# Designing a minibinder against a betaproteobacterial transcriptional repressor

The target is a transcriptional repressor from Betaproteobacteria, or possibly one domain of it.

Target sequence: MIRGVGARLTGPRLRVLSELLRADQALTHLDLQRRVEDGAEAIDRVTLYRVLDWLADNGLAHRVAGPDRVFRFSARSTETPHGHFRCVQCGRMYCLGASADLARSVLATLPDGFTEQRVEVTVSGLCADCAPAH

Starting binder sequence: GPPSKIYEINIGQQVKVKSKDGSKAYYVILAEDEDDDKFYADASVFDVKKNEWKTFSLSANAKEPTEYKSGDVILKLSLFKDPNGNLRLRIIQV

Modelled complex:
């Protein structure tokens, strides 16, 4: 595991991380490309892939598979567990706040002798924009 | 709310800090120094609203915290070694 191993935060790494930290949803590679392609410090596609891999490998970002088999990325904090809401209609993935109670409830279901590395929770449903009006 | 909050993070970790009224958010990230010195590390602070980074070169031998100010948010940043010799950052929100 490369957790805690020092790696320099370069300009491109900070730029991509800032987009993840500002987002209210998990972003695809394409979403991130659109966000970083403009401005004085444009980041090319190959560099973006390498930066996202680095952020995920170093625990600064979550890589989460979406319903369309496309990975999405969100910023990771020291808070554990992490949660996401996936809208099955529009495909957006929202970051949910940390819930120690939820993690504890899930961990209580582990068979004897199992040890967890992390807990990830995903809720699937319809977001407010996609839910039926009543 | 409480008058101050304390956070501690390892190299490669980040933590979210909110202003006292919750209206502003910041992230603090600790990263290895460029020259792989076992007493130095970089702390980067991200102001979410301004979309701006500020990076500090910190020393575990420094006698005083480095101070980050943005509006009414004040963060005191202290680099130190834990008992295992690993560099860690203490963040005190005043």
């Amino acid at each position: 595991m490369i957790r805690g191993v020092g790696a320099r935060l370069t300009g491109p790494r900070l730029r991509v991380l800032s987009e993840l930290l500002r987002a209210d949803q998990a972003l695809t590679h394409l979403d991130l490309q659109r966000r970083v392609e403009d401005g004085a410090e444009a980041i090319d596609r190959v560099t973006l892939y390498r930066v996202l891999d680095w952020l995920a490998d170093n625990g600064l970002a979550h890589r989460v598979a979406g319903p369309d088999r496309v990975f999405r990325f969100s910023a990771r904090s020291t808070e554990t567990p992490h949660g996401h809401f996936r809208c099955v209609q529009c495909g957006r993935m929202y970051c949910l706040g940390a819930s120690a109670d939820l993690a504890r409830s899930v961990l209580a279901t582990l068979p004897d002798g199992f040890t967890e590395q992390r807990v990830e929770v995903t809720v699937s449903g319809l977001c407010a924009d996609c839910a039926p009006a009543h | 709310g409480p008058p101050s909050k304390i956070y501690e993070i390892n190299i490669g970790q980040q933590v979210k800090v909110k202003s006292k009224d919750g209206s502003k958010a910041y992230y603090v990230i600790l990263a290895e120094d460029e020259d792989d010195d076992k007493f130095y590390a970089d702390a980067s602070v991200f102001d979410v609203k301004k979309n701006e980074w500020k990076t500090f070169s910190l020393s575990a031998n420094a006698k005083e915290p480095t101070e980050y100010k943005s509006g009414d948010v004040i963060l005191k940043l202290s680099l130190f070694k834990d008992p295992n010799g690993n560099l860690r950052l203490r963040i005190i929100q005043v």

All structures and binding effects described here are computed, not measured.

## The binder's strands and the target's leucines

Trial 1. What does p.Ile29Asp, on the binder's third strand, do to the starting design?

Result: Predicted binding is greatly reduced. Ile29 rests against target Leu9 and Leu17, whereas the aspartate variant cannot be placed reliably on the target. Burying a charge among leucines is probably too costly. The starting design remains the incumbent, the best design so far, on which each new trial builds.

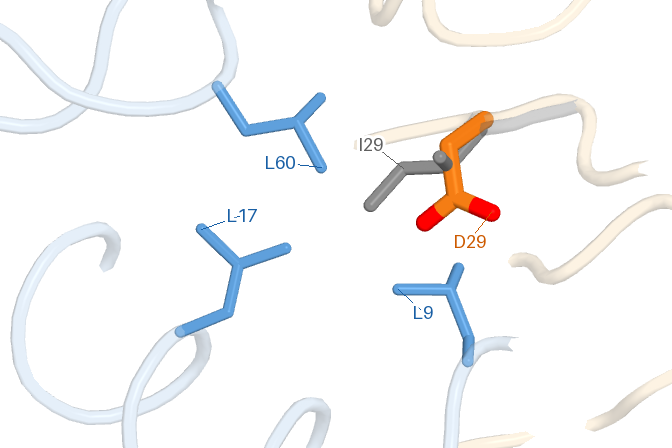
The p.Ile29Asp variant laid onto the earlier pose, with the old side chain gray, the new one orange and target Leu9, Leu17 and Leu60 blue. Only one of the repeated predictions is pictured each time, with dashes for its possible hydrogen bonds; the description keeps to bonds found in a majority of the models.

Trial 2. How does the binder fare with p.Ile11Val in a loop and p.Ser44Tyr on the fourth strand?

Result: The pair is expected to enhance affinity, and both mutations carry forward. Ser44 only grazes target Leu14, while Tyr44 lies against Leu9 and Leu14 and hydrogen-bonds to the Leu9 backbone. Binder position 11 has no lasting contact in either form. Elsewhere, binder Gln14 gains a backbone hydrogen bond to target Thr78, and binder Ala31 leaves Leu9. The ring plausibly fills space that serine cannot, though this trial does not separate the mutations.

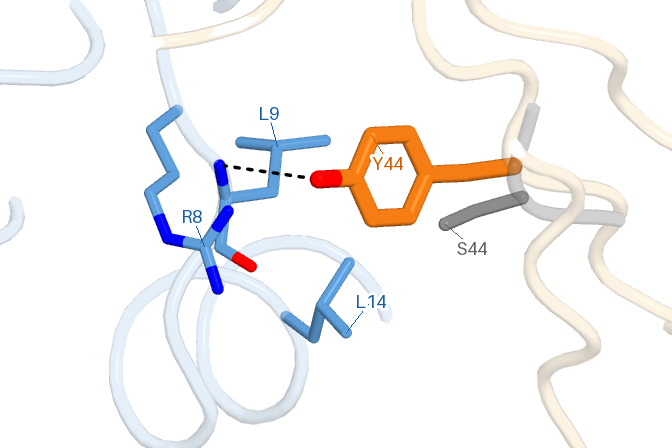
The p.Ser44Tyr mutation beside target Arg8, Leu9 and Leu14.

## The margins of the interface

Trial 3. What follows from p.Gly12Asn and p.Gln13Ala on the second strand, with p.Glu32Gln on the third?

Result: Predicted binding is essentially unchanged, so the incumbent stays. Ala13 keeps the glutamine's contact with target Thr78, and Asn12, like the glycine, only skims the surface around target Leu60. Position 32 trades packing against target Gly6 for a faint contact with Arg8.

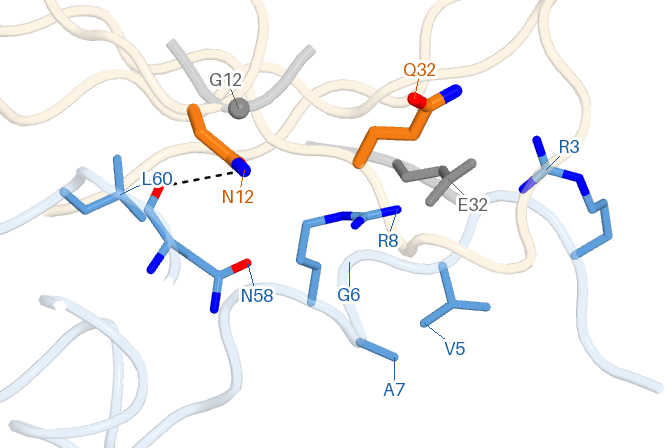
Mutations p.Gly12Asn and p.Glu32Gln near target Gly6, Arg8, Asn58 and Leu60.

Trial 4. What about p.Tyr7Trp on the first strand, p.Asn10Gln in a loop and p.Lys16Arg on the second strand?

Result: The set is predicted to be harmless but is not kept. Tyr7 and Lys16 merely brush target Glu79, and none of the replacements holds a contact. The binder shifts, its Ala31 meeting target Arg8 and its Glu32 leaving Gly6 for a salt bridge with that arginine, to no net benefit.

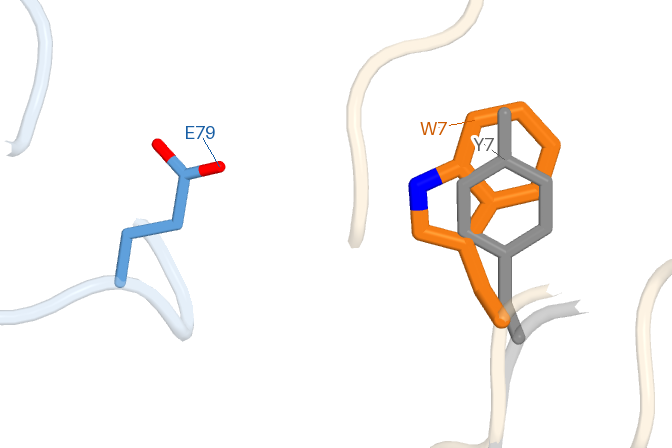
The p.Tyr7Trp mutation with target Glu79.

Trial 5. How does p.Asn51Tyr, on the fifth strand, affect the design?

Result: Computed binding goes down, and Asn51 stays. The asparagine touches target Arg22; tyrosine also reaches Ser18 and hydrogen-bonds to Glu19 on the same helix. Other contacts come and go, with binder Phe46 losing Arg22 and binder Tyr44 losing its hydrogen bond. The larger ring may disturb its neighbours more than it adds.

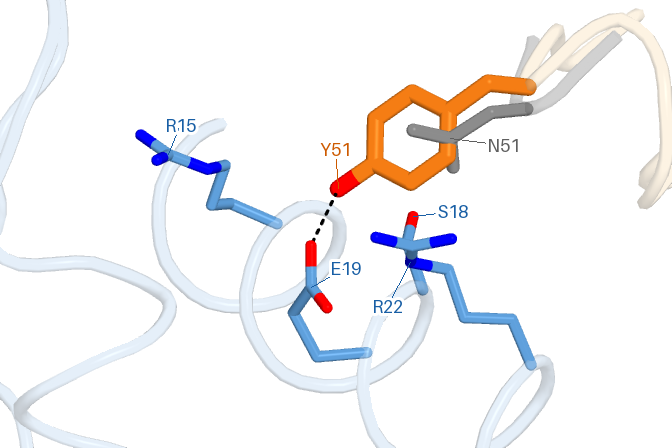
The p.Asn51Tyr mutation beside target Arg15, Ser18, Glu19 and Arg22.

Trial 6. What happens when p.Glu32Met removes a charge from the third strand?

Result: Predicted binding is about the same, and the incumbent stands. Glu32 sits against target Gly6, while methionine lightly touches the loop from Val5 to Arg8. The charge appears dispensable here.

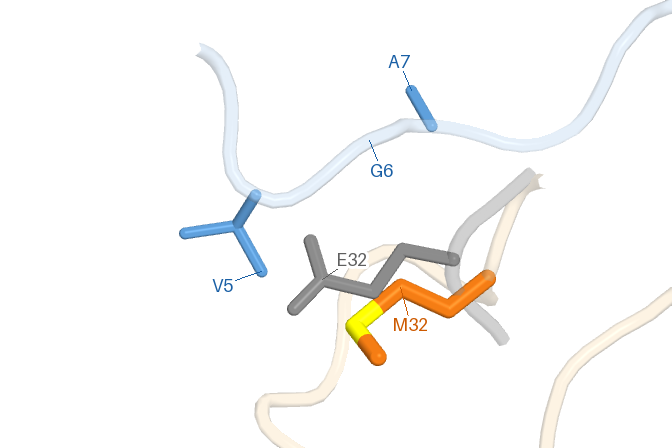
The p.Glu32Met mutation near target Val5, Gly6 and Ala7.

## Facing the target's Leu9 and Arg76 loops

Trial 7. What comes of combining p.Gln13Glu and p.Gln14Phe on the second strand with p.Tyr44Glu?

Result: This variant is predicted to bind worse and is dropped. Gln14 hydrogen-bonds with target Arg76 and Thr78. In a shifted pose, Phe14 lacks those bonds and leans on target Leu21 and Ala75 to Ser77, while Glu13 loses Thr78. Glu44 still meets target Leu9 and Leu14, without the tyrosine's hydrogen bond. Either the lost bonds or a charge beside leucines could be responsible.

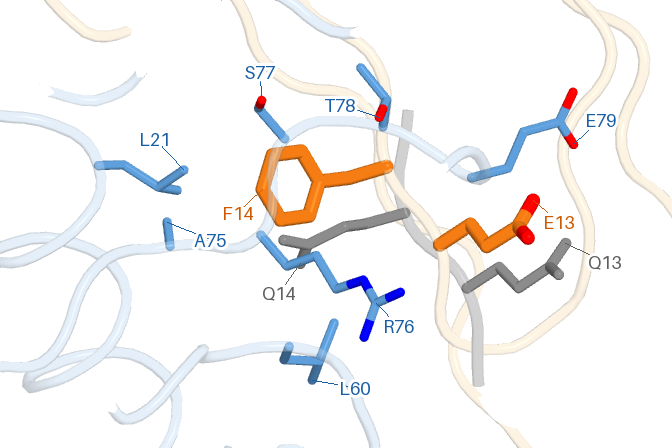
Mutations p.Gln14Phe and p.Gln13Glu with target Leu21, Leu60 and Ala75 to Glu79.

Trial 8. What is the effect of shortening a side chain by one carbon with p.Ile29Val?

Result: The mutation is predicted to be harmless, though Ile29 is retained. Valine only grazes target Leu9, Leu17 and Leu60, where isoleucine nestles against the first two. Set beside the aspartate trial, this suggests that nonpolar character matters more here than exact size.

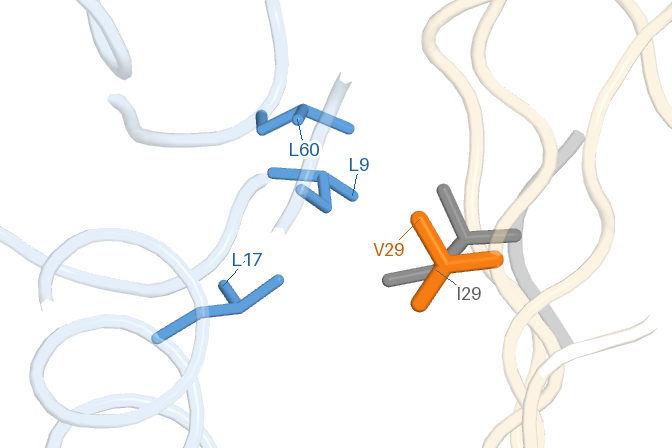
The p.Ile29Val mutation among target Leu9, Leu17 and Leu60.

Trial 9. How does the binder respond to p.Tyr44Val alone?

Result: Computed binding goes down sharply, so Tyr44 stays. Valine still touches target Leu9 and Leu14 but has no hydroxyl to offer the Leu9 backbone. The pose moves, and binder Trp53 loses its hydrogen bond to the Leu14 backbone. Hydrophobicity alone seems insufficient, and the tyrosine's reach and shape may help seat the binder.

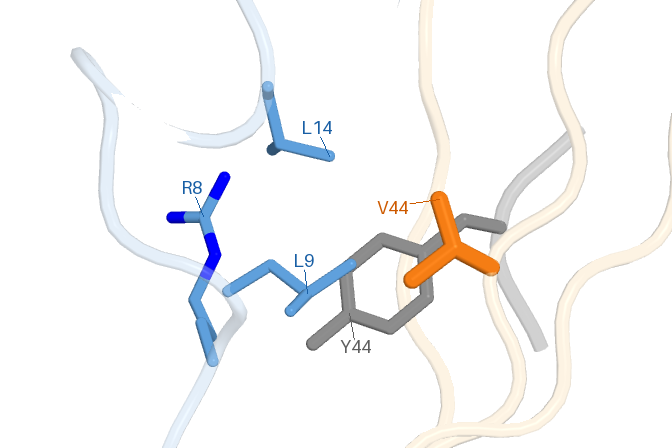
The p.Tyr44Val mutation beside target Arg8, Leu9 and Leu14.

Trial 10. What do p.Gln13Phe, p.Glu34Arg and p.Tyr44Ile, on the second to fourth strands, do together?

Result: They are expected to reduce affinity greatly and are discarded. The original residues meet target Thr78, Arg8 and the Leu9 and Leu14 pair, respectively, but the variant yields no dependable complex. Isoleucine may share valine's shortcomings at position 44, and Arg34 might repel target Arg8; neither effect is isolated.

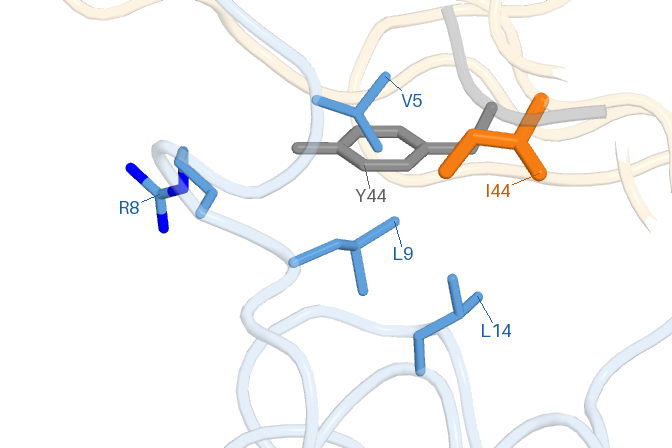
The p.Tyr44Ile mutation with target Val5, Arg8, Leu9 and Leu14.

Trial 11. What does p.Gln14Ile do on the second strand?

Result: Predicted binding is improved, making this the new incumbent. Ile14 gives up the glutamine's contacts with target Arg76 and settles against Leu60, while its backbone stays hydrogen-bonded to Thr78. A branched, nonpolar side chain probably suits both the strand and the leucine. Binder Tyr44 loses its hydrogen bond here, so that bond alone is unlikely to explain the tyrosine's value.

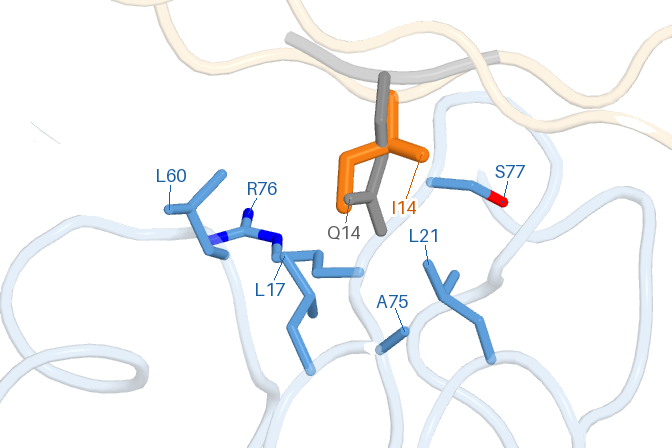
The p.Gln14Ile mutation near target Leu17, Leu21, Leu60 and Arg76.

Trial 12. And p.Ile92Val, on the eighth strand?

Result: Computed binding holds about level, and the mutation is not adopted. Neither side chain makes a persistent contact with the target.

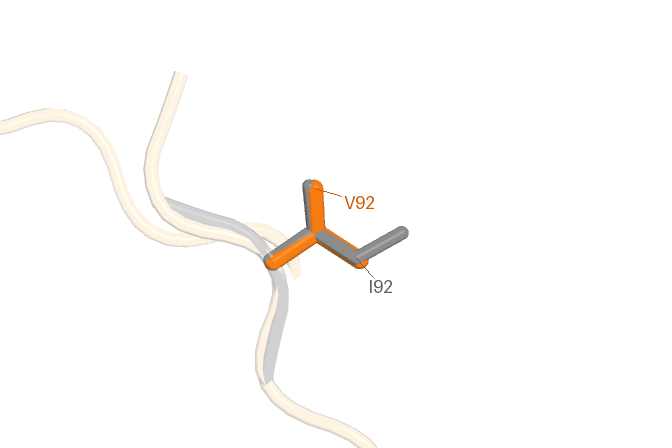
The p.Ile92Val mutation, with the old binder laid onto the new pose and no target residue close enough to draw.

## Along the target's Leu14 to Arg22 helix

Trial 13. How does the design fare with p.Tyr27Arg on the third strand and p.Trp53Gln on the fifth?

Result: The pair is predicted to be very harmful and is rejected. Tyr27 covers target Leu21, while Trp53 spans Leu14, Leu17, Ser18 and Leu21 and hydrogen-bonds to the Leu14 backbone. With both replaced, no credible bound arrangement emerges. Flexible polar side chains probably cover this leucine-rich face poorly, although each mutation's share is unknown.

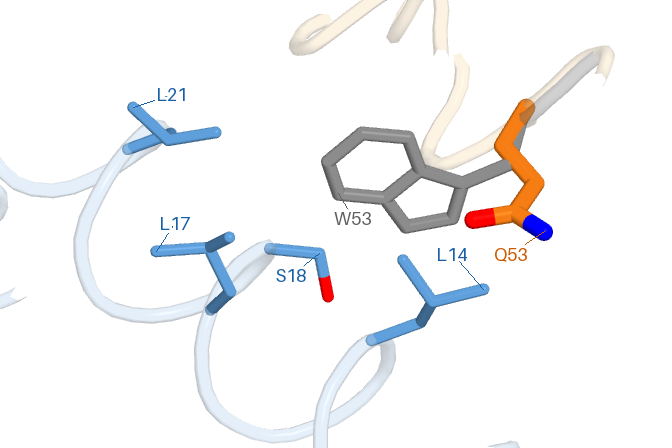
The p.Trp53Gln mutation, laid onto the earlier pose beside target Leu14, Leu17, Ser18 and Leu21.

Trial 14. What happens when p.Ile14Tyr accompanies p.Ile29Gln?

Result: The design is predicted to bind far worse, so both isoleucines stay. As the binder shifts, Tyr14 leaves target Leu60 for Leu21 and Ala75 to Ser77, and its backbone pairs with Arg76 instead of Thr78. Gln29 keeps target Leu17 but loses Leu9, and binder Phe46 comes off Leu21. An oversized ring at 14, a polar group at 29, or both may spoil the fit.

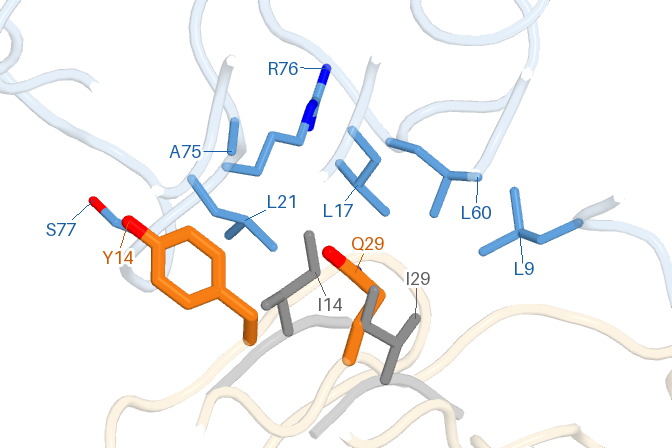
Mutations p.Ile14Tyr and p.Ile29Gln among target Leu9, Leu17, Leu21, Leu60 and Arg76.

Trial 15. What follows from p.Val48Trp in a loop together with p.Asn51Glu?

Result: Predicted binding is reduced, and the incumbent remains. Val48 hardly reaches target Arg22, whereas Trp48 lies against it and hydrogen-bonds to the Leu21 backbone. Glu51 adds a salt bridge to its position's existing contact with Arg22, and binder Tyr44 regains its hydrogen bond. These apparent gains do not explain the decline.

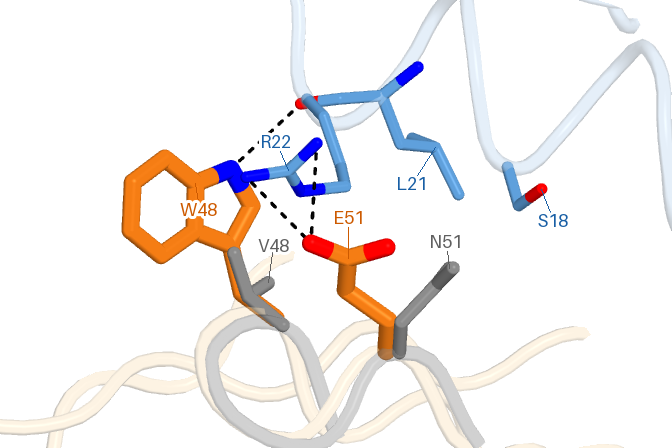
Mutations p.Asn51Glu and p.Val48Trp beside target Ser18, Leu21 and Arg22.

## Across the binder's sheet

Trial 16. What is the effect of p.Gln13Glu combined with p.Ala31Met and p.Glu32Met on the third strand?

Result: Computed binding goes up, and all three join the incumbent. Ala31 has no stable contact, but Met31 reaches target Leu9 and Leu60. Glu13 keeps target Thr78, and position 32 moves from brushing Arg8 to brushing Val5 through Ala7. Binder Tyr44 recovers its bond to Leu9, while binder Ile29 loses Leu17. A flexible, nonpolar methionine plausibly fills a gap between the leucines, and p.Glu32Met alone is neutral in trial 6, but Met31's contribution is not isolated.

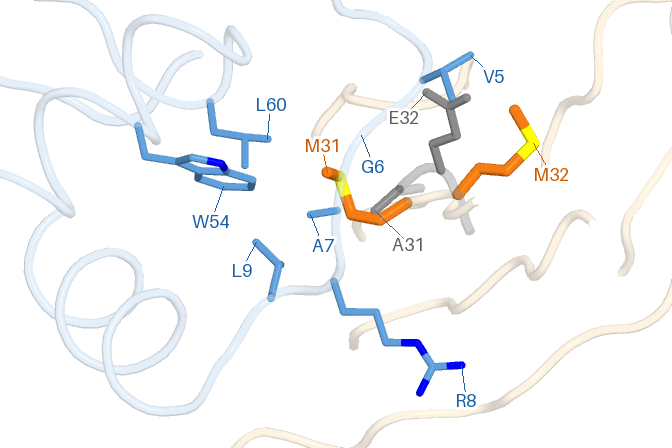
Mutations p.Ala31Met and p.Glu32Met with target Val5 to Leu9, Trp54 and Leu60.

Trial 17. What does p.Lys18Arg do on the second strand?

Result: Predicted binding is effectively unchanged, and Lys18 stays. The swap preserves a positive charge at a site where neither residue steadily engages the target.

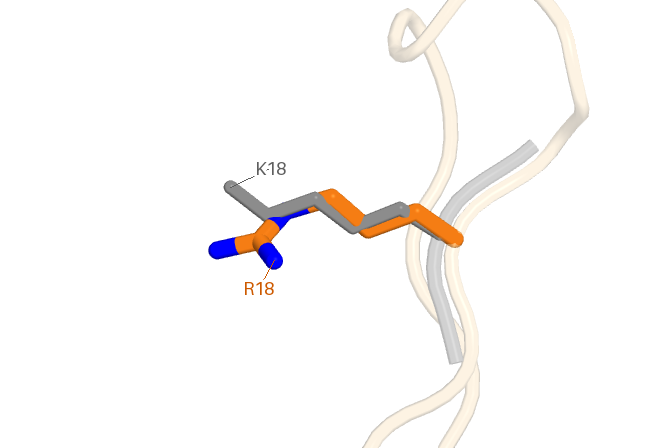
The p.Lys18Arg mutation, with no target residue near enough to show.

Trial 18. How do p.Glu13Phe, p.Asn51Arg and p.Trp53Lys act in combination?

Result: They are expected to reduce affinity severely, and none is kept. The original residues touch target Thr78, Arg22 and the helix leucines, respectively; the variant's placement is too uncertain to assign contacts. As in trial 13, losing the tryptophan is a likely cause, but repulsion between binder Arg51 and target Arg22, or the new Phe13, could contribute.

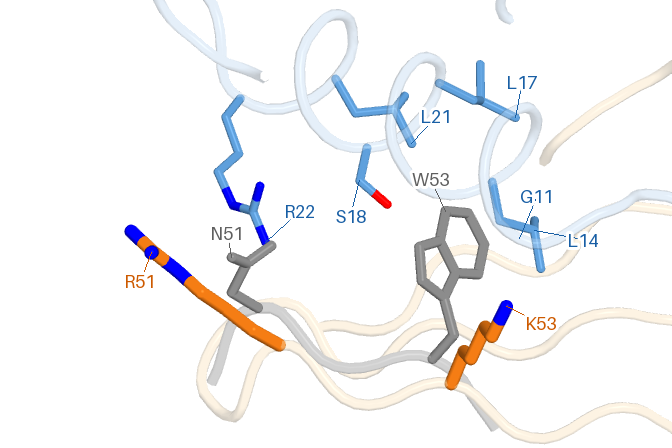
Mutations p.Trp53Lys and p.Asn51Arg near target Leu14, Leu17, Ser18, Leu21 and Arg22.

Trial 19. What does p.Ile29Val do now that the binder carries Met31?

Result: It is again predicted to be harmless, and the incumbent keeps Ile29. Both side chains rest on target Leu9, and binder Asp33 picks up a contact with target Gly6. Either nonpolar residue seems adequate.

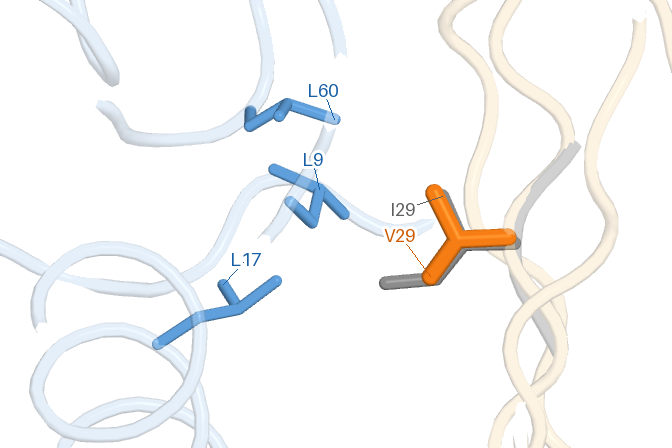
The p.Ile29Val mutation beside target Leu9, Leu17 and Leu60.

## The interface as a whole

The best design comes from trial 16 and is predicted to bind far better than the start, with a confidently modelled interface. It carries p.Ile11Val, p.Gln13Glu, p.Gln14Ile, p.Ala31Met, p.Glu32Met and p.Ser44Tyr.

Final binder sequence: GPPSKIYEINVGEIVKVKSKDGSKAYYVILMMDEDDDKFYADAYVFDVKKNEWKTFSLSANAKEPTEYKSGDVILKLSLFKDPNGNLRLRIIQV

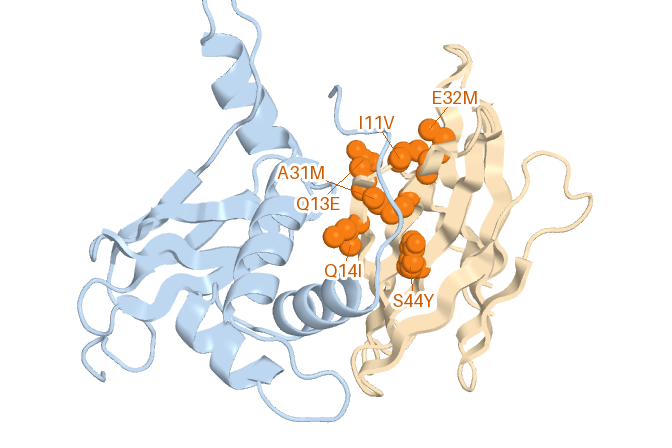
The whole final complex, with the target pale blue, the binder pale orange and side chains that differ from the start as orange spheres.

The predictions favor a binder that covers the target's leucines with aromatic and aliphatic side chains. Binder Trp53, Tyr27 and Phe46 lie along the target helix, while Tyr44 spans target Leu9 and Leu14. Tyr44 and Trp53 each combine a broad ring with a hydrogen bond to the target's backbone. At binder position 14, isoleucine is favored, touching target Leu60 while its backbone pairs with Thr78. Position 29 accepts isoleucine or valine, and methionine at 31 appears to suit the space between target Leu9 and Leu60. Around this core, binder Asn51 meets target Arg22 and binder Asp42 forms a salt bridge with target Arg8, while position 32 tolerates several side chains.

The predictions disfavor aspartate at binder position 29, valine at 44 and tyrosine at 51. With less certainty, because the mutations come in groups, they also disfavor aromatic rings at 14, glutamine at 29, isoleucine or glutamate at 44, charges at 51 and polar replacements for Trp53. Overall, they favor a close fit over the leucines above extra contacts around target Arg22.